# Fitting a minibinder to a YgiT-type zinc finger protein

How can one small protein pair with an exposed strand, cover nonpolar side chains and satisfy charges of both signs? That is the problem posed by this site on a YgiT-type zinc finger domain-containing protein from Chloroflexota.

Target sequence: MKNCSFCQGAVESAHIEHVHRWQGRLYILRNVPVEVCNQCGEVYFTPQALKSMDAIVMGKEEPQEYREVPVYTL

Starting minibinder, 92 residues: NEREIVERVAELAAEIALSKYPPAEKEAYVDIDEDVYREGGYYYMNAYIAIELRKNGEVMYKYVNVNAVFRREGDYVYVIIDGKKYRLRLNQ

Modelled complex:
């Protein structure tokens, strides 16, 4: 992908920390390979990234750690 | 039933998320994960939508969050997404 779908800016490869959501649960995934627009910051996931994330949420791999996420209603 | 309502609102949210991309990219939503809670007589949904983008033979994915506020009134569900109002008929 050379151009952002939103702003037509240049898109470059990067690795990010991504908070992923699946079936009501949150996963903090480190070193996720993505493509990021340099102009607007939009993030695009590769097919390989999706496959890896799906494997994590579908498998019973042990996480490195658990973090608590507080929930509030205003 | 409530499950049908939630599914219909989530589908609307996904269609709206998809509409933000040019038709030439042949986008289709591939998964919807919704979280719903009720407060003050209204339902609030955050729909987490995976969108497949196809551009120049290349496939990429995007995750989009869509917030919907909705309420059932008889045979209809009234939905607000991004400040716009929608009406869904339940028995269809």
């Amino acid at each position: 992908m050379k151009n952002c779908s939103f702003c037509q800016g240049a898109v470059e490869s990067a690795h990010i920390e991504h908070v992923h959501r699946w079936q009501g649960r949150l996963y903090i995934l480190r070193n996720v390979p993505v493509e990021v627009c340099n102009q607007c910051g939009e993030v695009y996931f590769t097919p390989q990234a999706l496959k890896s994330m799906d494997a994590i949420v579908m498998g019973k791999e042990e996480p490195q750690e658990y973090r608590e996420v507080p929930v509030y209603t205003l | 039933n409530e499950r049908e309502i939630v599914e219909r609102v989530a589908e609307l949210a996904a269609e709206i998320a998809l509409s933000k991309y040019p038709p030439a990219e042949k986008e289709a939503y591939v998964d919807i994960d919704e979280d719903v809670y009720r407060e003050g007589g209204y339902y609030y949904m955050n729909a987490y939508i995976a969108i497949e983008l196809r551009k120049n033979g290349e496939v990429m994915y995007k995750y989009v969050n869509v917030n919907a506020v909705f309420r059932r009134e008889g045979d209809y569900v009234y939905v607000i997404i991004d400040g716009k109002k929608y009406r869904l008929r339940l028995n269809q």

The target offers backbone hydrogen bonding at F45, nonpolar surface around Y44, P47 and L50, acids at E35 and E42, and a polar patch at H18, H20 and R21. Every structure and binding effect here is computed, not measured.

Each mutant is built on and compared with the working design, the best so far. Residues belong to the binder unless assigned to the target.

## Mutant 1: E34R and L53T

Loop residue E34 grazes target R21, and L53, on strand 3, rests against target Y44. What is the binding verdict on these swaps?

Prediction: Unfavorable, with much weaker binding. No reliable pose emerges, so contacts cannot explain the loss. Repulsion between the arginines and reduced cover for target Y44 are both possible.

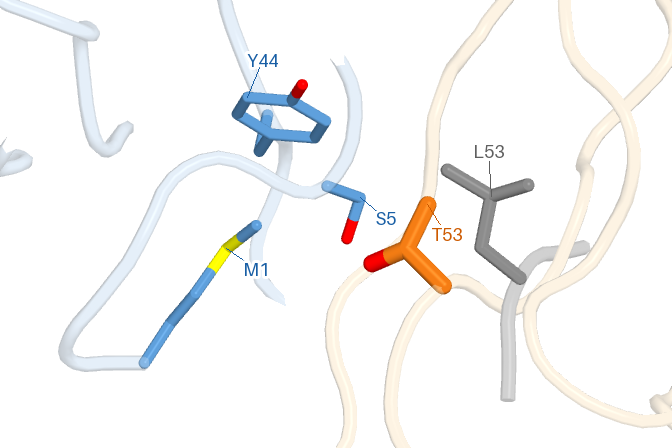
L53T near target M1, S5 and Y44, with the old side chain gray, the new one orange and target residues blue. In every panel, a dashed line is a polar contact in that particular model; the text follows the consensus of the predictions, so the two can differ.

## Mutant 2: D33V and M60F

Loop residue D33 forms a salt bridge with target R21 and hydrogen-bonds to target R21 and Q23. M60, on strand 4, lies against target M1, E35 and Y44 through T46. Is binding diminished?

Prediction: Yes, diminished. V33 touches only target W22, while F60 keeps most of methionine's neighbors. N46 loses its bonds to target R21, and Y48 its bond to target H20. Removing the carboxylate may loosen this whole polar network.

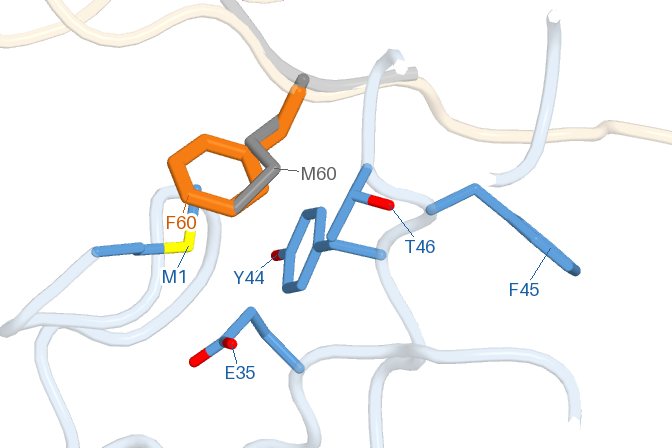
M60F among target M1, E35, Y44, F45 and T46.

## Mutant 3: Y48E and E58Y

Y48, on strand 3, hydrogen-bonds to target H18 and H20 and leans on target R21. E58, on strand 4, bonds to the backbone of target M1, near the like charge of target E35. Is this mutant an improvement?

Prediction: No, a step backward. The pose changes, with E48 forming a salt bridge to target R21 and Y58 spreading over target M1, E35, Y44, T46 and P47. These gains apparently cannot replace the histidine bonds.

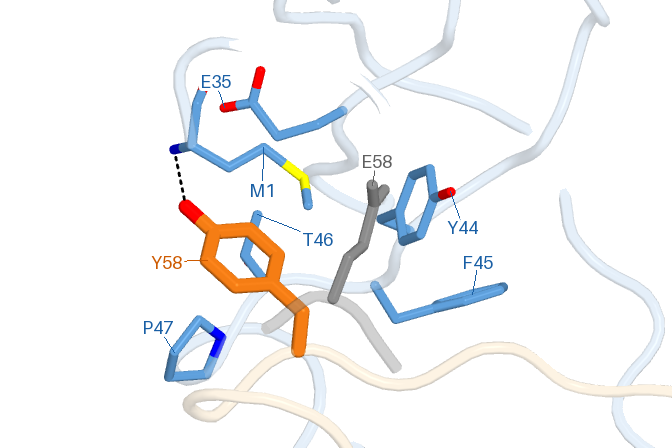
E58Y near target M1, E35, Y44 and P47, with the old binder overlaid on the new pose.

## Mutant 4: K55Q and Y63F

K55, on strand 3, bonds to the backbone of target N3. Y63, on strand 4, nestles among target H20, F45, L50 and M53. What happens to binding with these swaps?

Prediction: It improves, and both swaps enter the working design. Q55 keeps the backbone bond and adds one to target S5, while F63 keeps tyrosine's neighbors. N65 gains a hydrogen bond to target R21, though D33 loses its salt bridge. The new bonds may help, as may removing a hydroxyl from largely nonpolar surroundings.

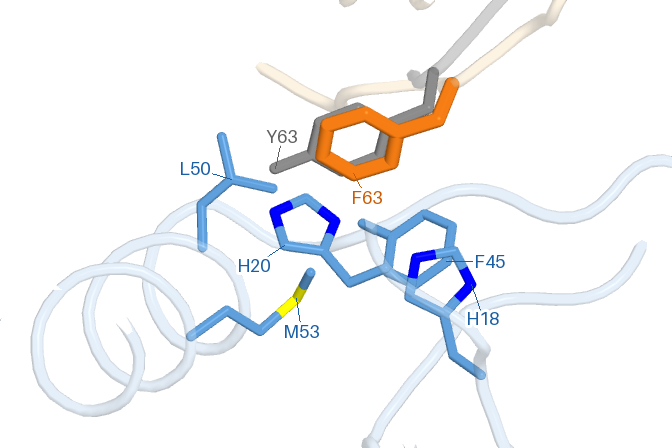
Y63F among target H20, F45, L50 and M53.

## Mutant 5: Y48D and L53F

Y48 bonds to target H18 and H20, and L53 contacts target Y44. Should this mutant be considered a downgrade?

Prediction: Yes, a downgrade. D48 touches target R21 and W22 without bonding to the histidines, and F53 meets target S5 instead of Y44. Aspartate is probably too short to do tyrosine's job, and phenylalanine may fit leucine's space poorly.

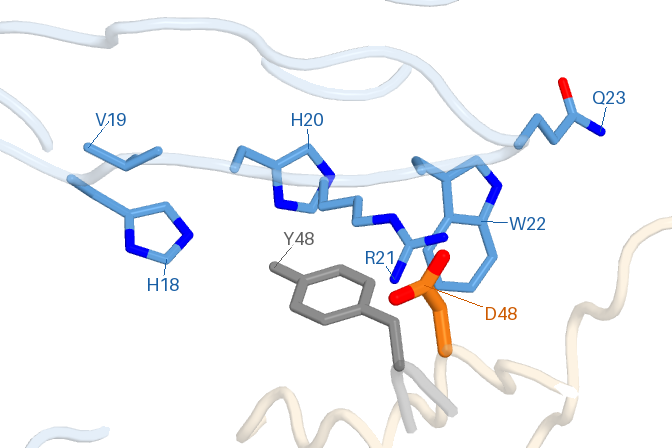
Y48D beside target H18, H20, R21 and W22.

## Mutant 6: Y48L, L53V and N65A

Y48 engages the target histidines, L53 meets target Y44, and N65, on strand 4, bonds to target R21. Does this mutant hold on as well as the working design?

Prediction: No, it holds on less well. L48 contacts target W22, V53 scarcely reaches the target, and neither A65 nor N46 bonds to target R21. The likely cost is lost hydrogen bonding together with thinner packing.

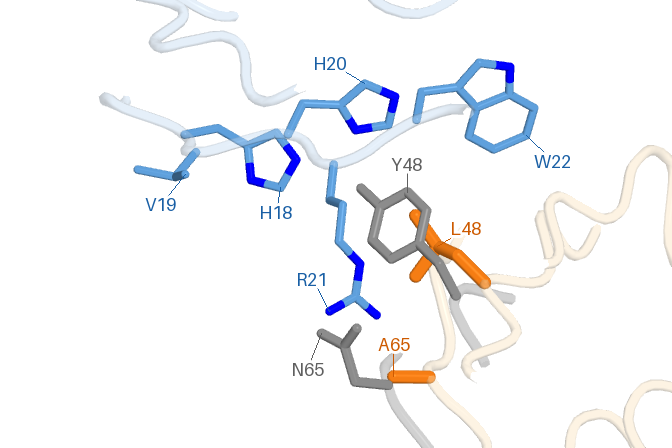
Y48L and N65A beside target H18, H20, R21 and W22.

## Mutant 7: Y61Q, K62R and F63A

Along strand 4, Y61 pairs backbones with target F45, K62 forms a salt bridge with target E42, and F63 covers target H20, F45, L50 and M53. What is the binding verdict?

Prediction: Unfavorable, with far weaker binding. There is no dependable pose to interpret. Removing both rings while reshaping the charged residue between them may disrupt the strand's fit, but no single swap can be blamed.

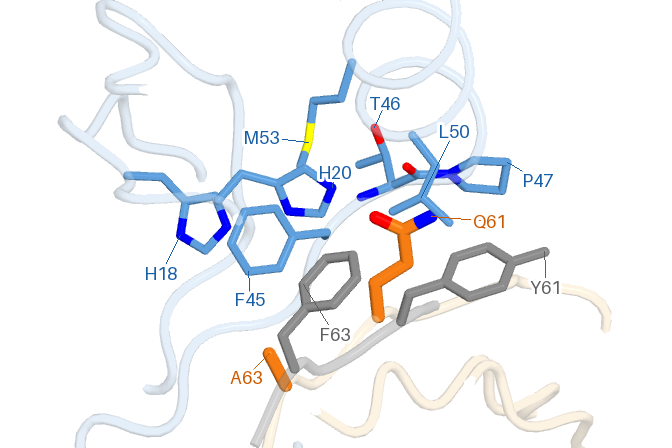
Y61Q and F63A overlaid on the earlier pose, near target H20, F45, P47, L50 and M53.

## Mutant 8: N46T, L53Y and Q55L

On strand 3, N46 hydrogen-bonds to target R21, L53 touches target Y44, and Q55 bonds to target N3 and S5. Is binding diminished?

Prediction: Yes, greatly diminished. The complex is too uncertain to show why. Plausibly, losing the amides weakens polar anchoring at separate points along the strand, while tyrosine adds awkward bulk.

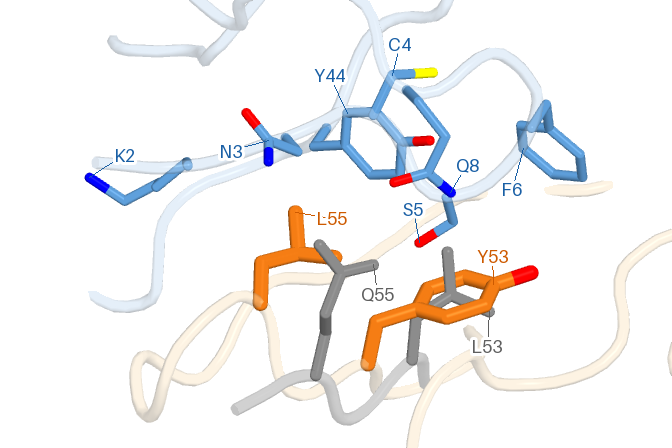
Q55L and L53Y near target N3, S5 and Y44.

## Mutant 9: D33I and M60F

D33 now hydrogen-bonds to target R21, Q23 and G24, while M60 lies against target E35 and Y44 through T46. Is this mutant an improvement?

Prediction: No, a large step backward. I33 makes no lasting contact, and N46 and N65 each lose a bond to target R21. F60 stays engaged around target Y44. As with valine, a nonpolar residue at 33 seems to unsettle the polar network.

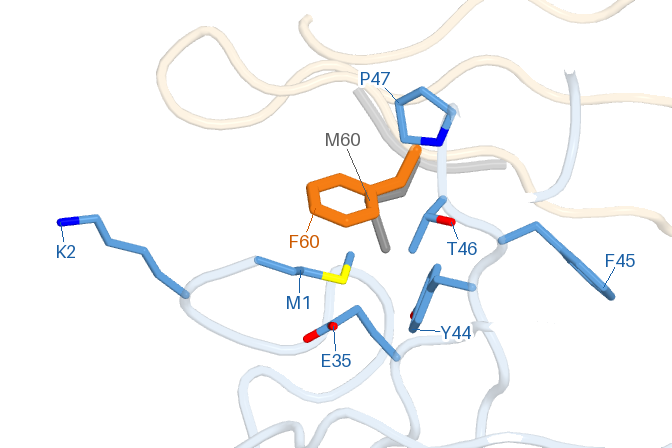
M60F near target M1, E35, Y44 and T46.

## Mutant 10: K20A and F63A

K20, on helix 1, brushes target F6, and F63 sits among target H20, F45, L50 and M53. What happens to binding with alanine at both positions?

Prediction: It is roughly unchanged, and the swaps are not kept. A63 touches only target F45, and Y48 loses its histidine bonds. However, A20 settles against target F6, Y21 bonds to target E42, I32 bonds to target Q23, and D33 regains its salt bridge. These gains may offset the losses, and F63A alone seems unlikely to explain mutant 7.

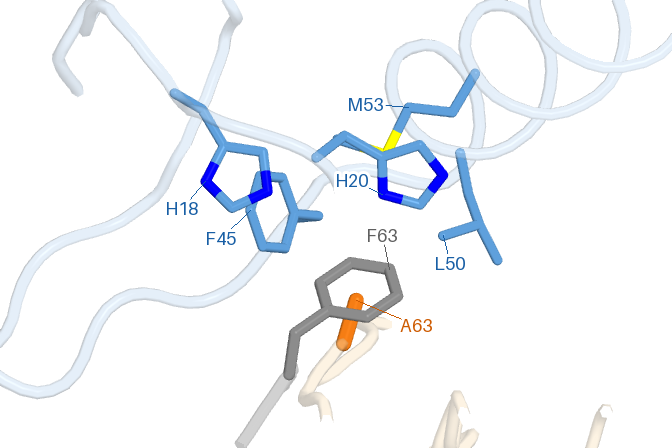
F63A among target H20, F45, L50 and M53.

## Mutant 11: D35E, E58K and F63Y

Loop residue D35 grazes target R21, E58 grazes target K2, and F63 covers the patch around target F45. Should this mutant be considered a downgrade?

Prediction: Yes, a downgrade. Binder E35 bonds to the backbone of target G24, K58 forms a salt bridge with target E35, and Y63 keeps the same neighbors. Yet hydrogen bonds to target S5, H20 and R21 disappear elsewhere, which may outweigh the additions.

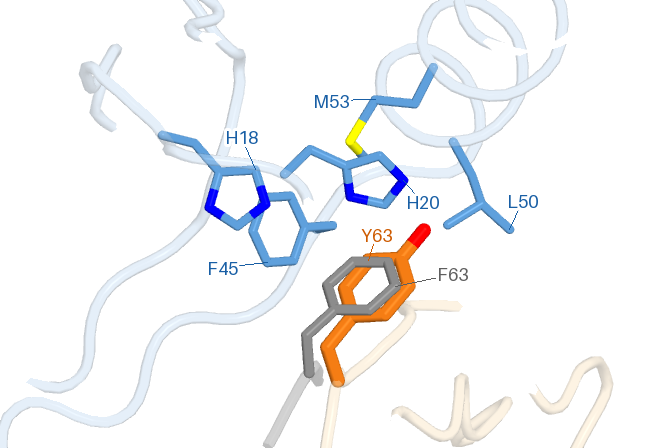
F63Y among target H20, F45, L50 and M53.

## Mutant 12: E58Q and Y61H

E58 hardly reaches target K2. Y61 pairs backbones with target F45 and lays its ring against target P47 and L50. Does this mutant hold on as well as before?

Prediction: Yes, about as well, though the working design stays unchanged. Q58 remains peripheral, and H61 loses target P47 but retains its other partners. Backbone pairing may matter more here than the particular ring.

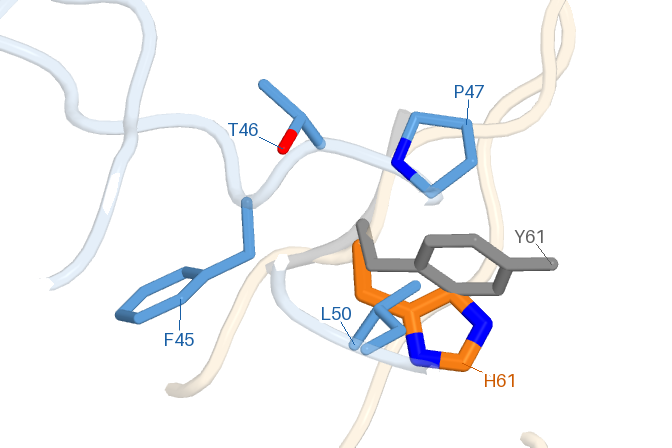
Y61H beside target F45, T46, P47 and L50.

## Mutant 13: D33L and N46D

D33 contacts the target from R21 through G24, and N46 hydrogen-bonds to target R21. What is the binding verdict?

Prediction: Unfavorable, with weaker binding. L33 has no stable contact, while D46 forms a salt bridge with target R21. A charge pair at 46 apparently cannot replace the backbone hydrogen bonds lost at both positions.

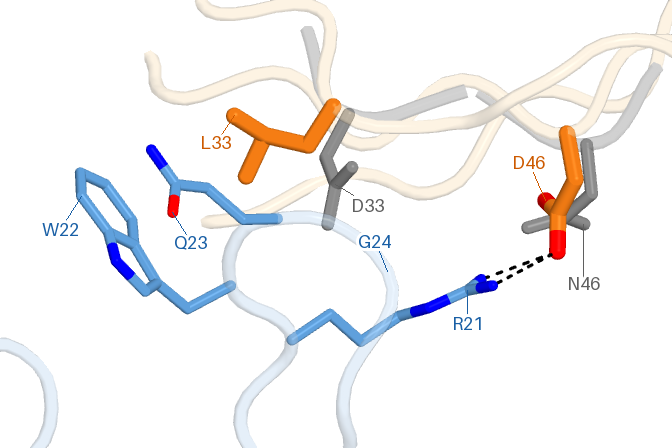
D33L and N46D beside target R21, W22, Q23 and G24.

## Mutant 14: Y21Q, P23S and M60F

Loop residues Y21 and P23 rest on target F6 and S5, respectively. M60 contacts target E35 and Y44 through T46. Is binding diminished?

Prediction: No, it is enhanced, and all three swaps join the working design. Q21 and S23 only skim the target, F60 lies against target M1 and Y44, and V59 regains target P47. Aromatic packing may help, but the contacts do not clearly explain the gain. Since M60F is present here too, the D33 swaps become the likelier culprits in mutants 2 and 9.

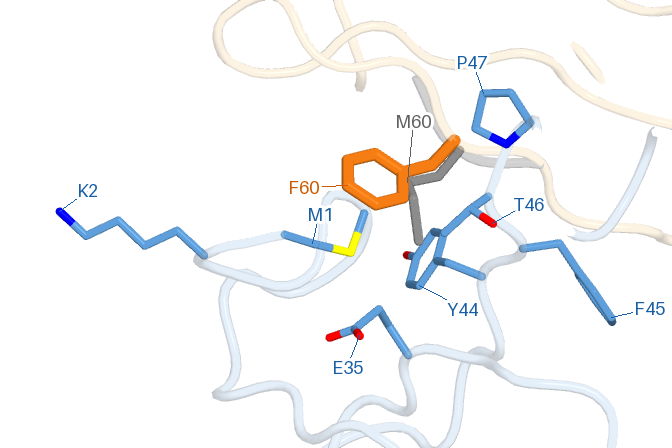
M60F near target M1, E35, Y44 and P47.

## Mutant 15: R3E, I32A and L53F

Neither R3, on helix 1, nor loop residue I32 makes lasting contact, while L53 touches target Y44. Is this mutant an improvement?

Prediction: No, a step backward. E3 stays out of contact, A32 skims target R21 through Q23, and F53 meets target S5 and Y44. D31 loses its bond to the backbone of target Q23. Trimming I32 may loosen its loop, or the larger ring at 53 may fit poorly.

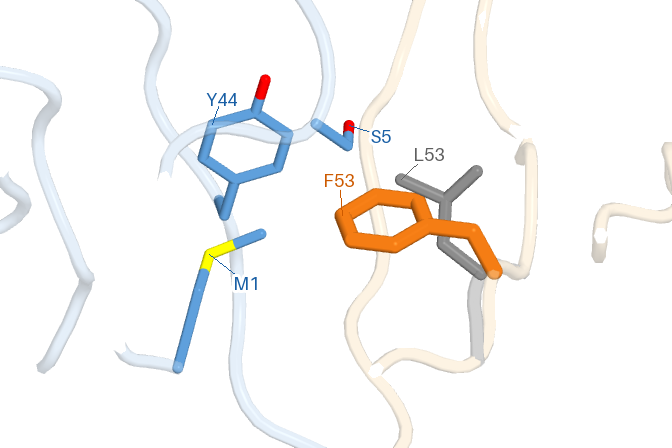
L53F near target M1, S5 and Y44.

## Mutant 16: S23A, D35N and Y61E

S23 brushes target S5, and D35 has no regular partner. Y61 pairs with target F45 and touches target P47 and L50. What happens to binding with these swaps?

Prediction: Little changes, and the swaps are not kept. A23 and N35 remain marginal, while E61 preserves the backbone bond and the contact with target L50. As with histidine, this tolerance probably reflects a bond that needs no particular side chain.

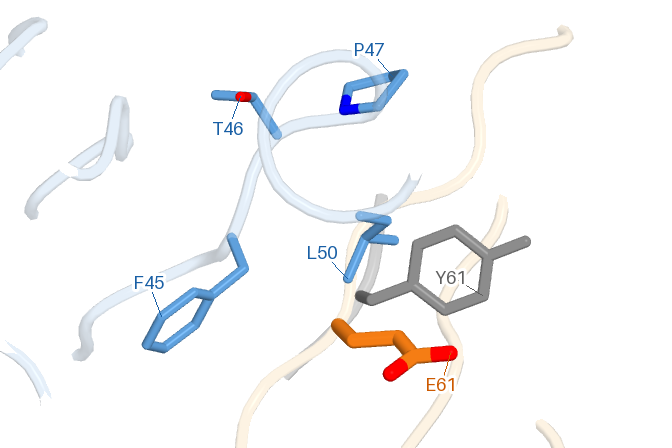
Y61E beside target F45, T46, P47 and L50.

## Mutant 17: Q21Y and Y48D

Q21 lightly touches target F6, and Y48 bonds to target H18 and H20. Should this mutant be considered a downgrade?

Prediction: Yes, a downgrade. Y21 contacts target S5 and F6 and bonds to target E42, and D48 forms a salt bridge with target R21. However, the histidine bonds vanish, as does the backbone bond between N46 and target R21. Again, an acid seems a poor substitute for tyrosine's reach and ring.

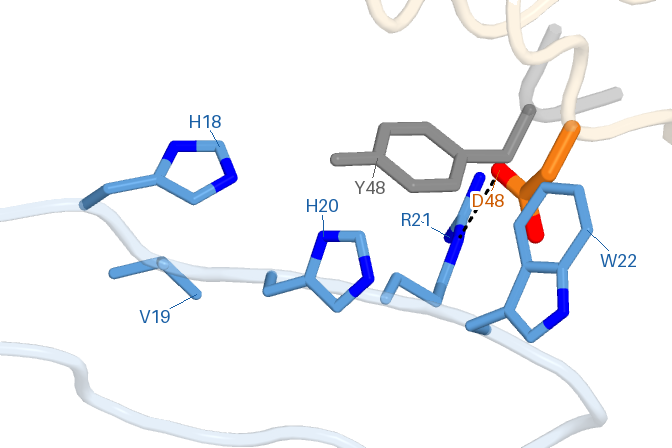
Y48D beside target H18, H20, R21 and W22.

## Mutant 18: D35L and Y37R

Neither D35 nor Y37, on strand 2, consistently touches the target. Does this mutant hold on as well as before?

Prediction: No, it holds on less well. L35 grazes target R21, and R37 finds no partner, so the contacts leave the loss unexplained. A more positive surface near target R21 is one possibility.

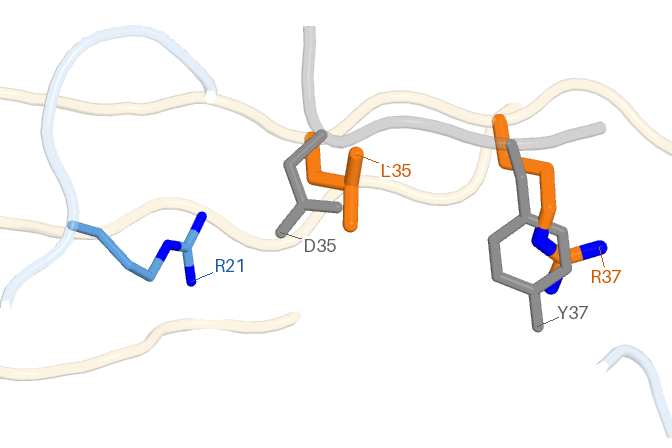
D35L and Y37R with target R21.

## What the target wants from a binder

The best design is mutant 14, which carries Y21Q, P23S, K55Q, M60F and Y63F and is predicted to bind far better than the start.

Final sequence: NEREIVERVAELAAEIALSKQPSAEKEAYVDIDEDVYREGGYYYMNAYIAIELRQNGEVFYKFVNVNAVFRREGDYVYVIIDGKKYRLRLNQ

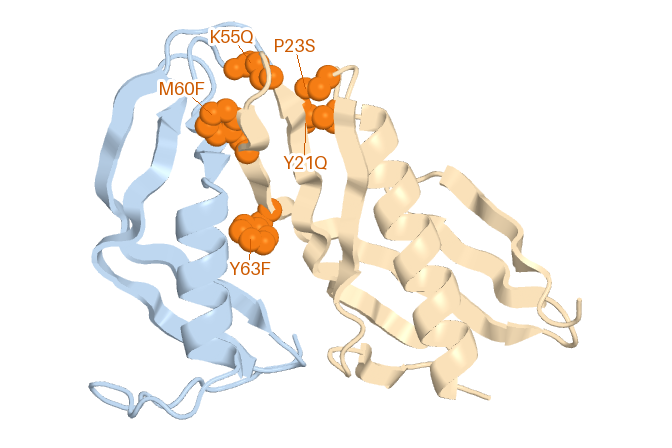
The final complex, with the target pale blue, the binder pale orange and side chains that differ from the start as orange spheres.

Because the swaps come in groups, preferences at single positions remain inferences. Around target H18 through Q23, the predictions favor a polar network: aspartate at binder position 33, asparagine at 46 and tyrosine at 48, supported by D31 and N65.

Along the target's Y44 and F45 strand, they favor backbone pairing from position 61, where tyrosine, histidine and glutamate all serve. The best-ranked design surrounds this pairing with leucine at 53 and phenylalanines at 60 and 63 for nonpolar cover, lysine at 62 opposite target E42, and glutamine at 55 for the backbone of target N3.

The predictions disfavor mutants with nonpolar residues at 33, acids or leucine at 48, and smaller or aromatic residues at 53. They also argue against trading established hydrogen bonds for a new salt bridge.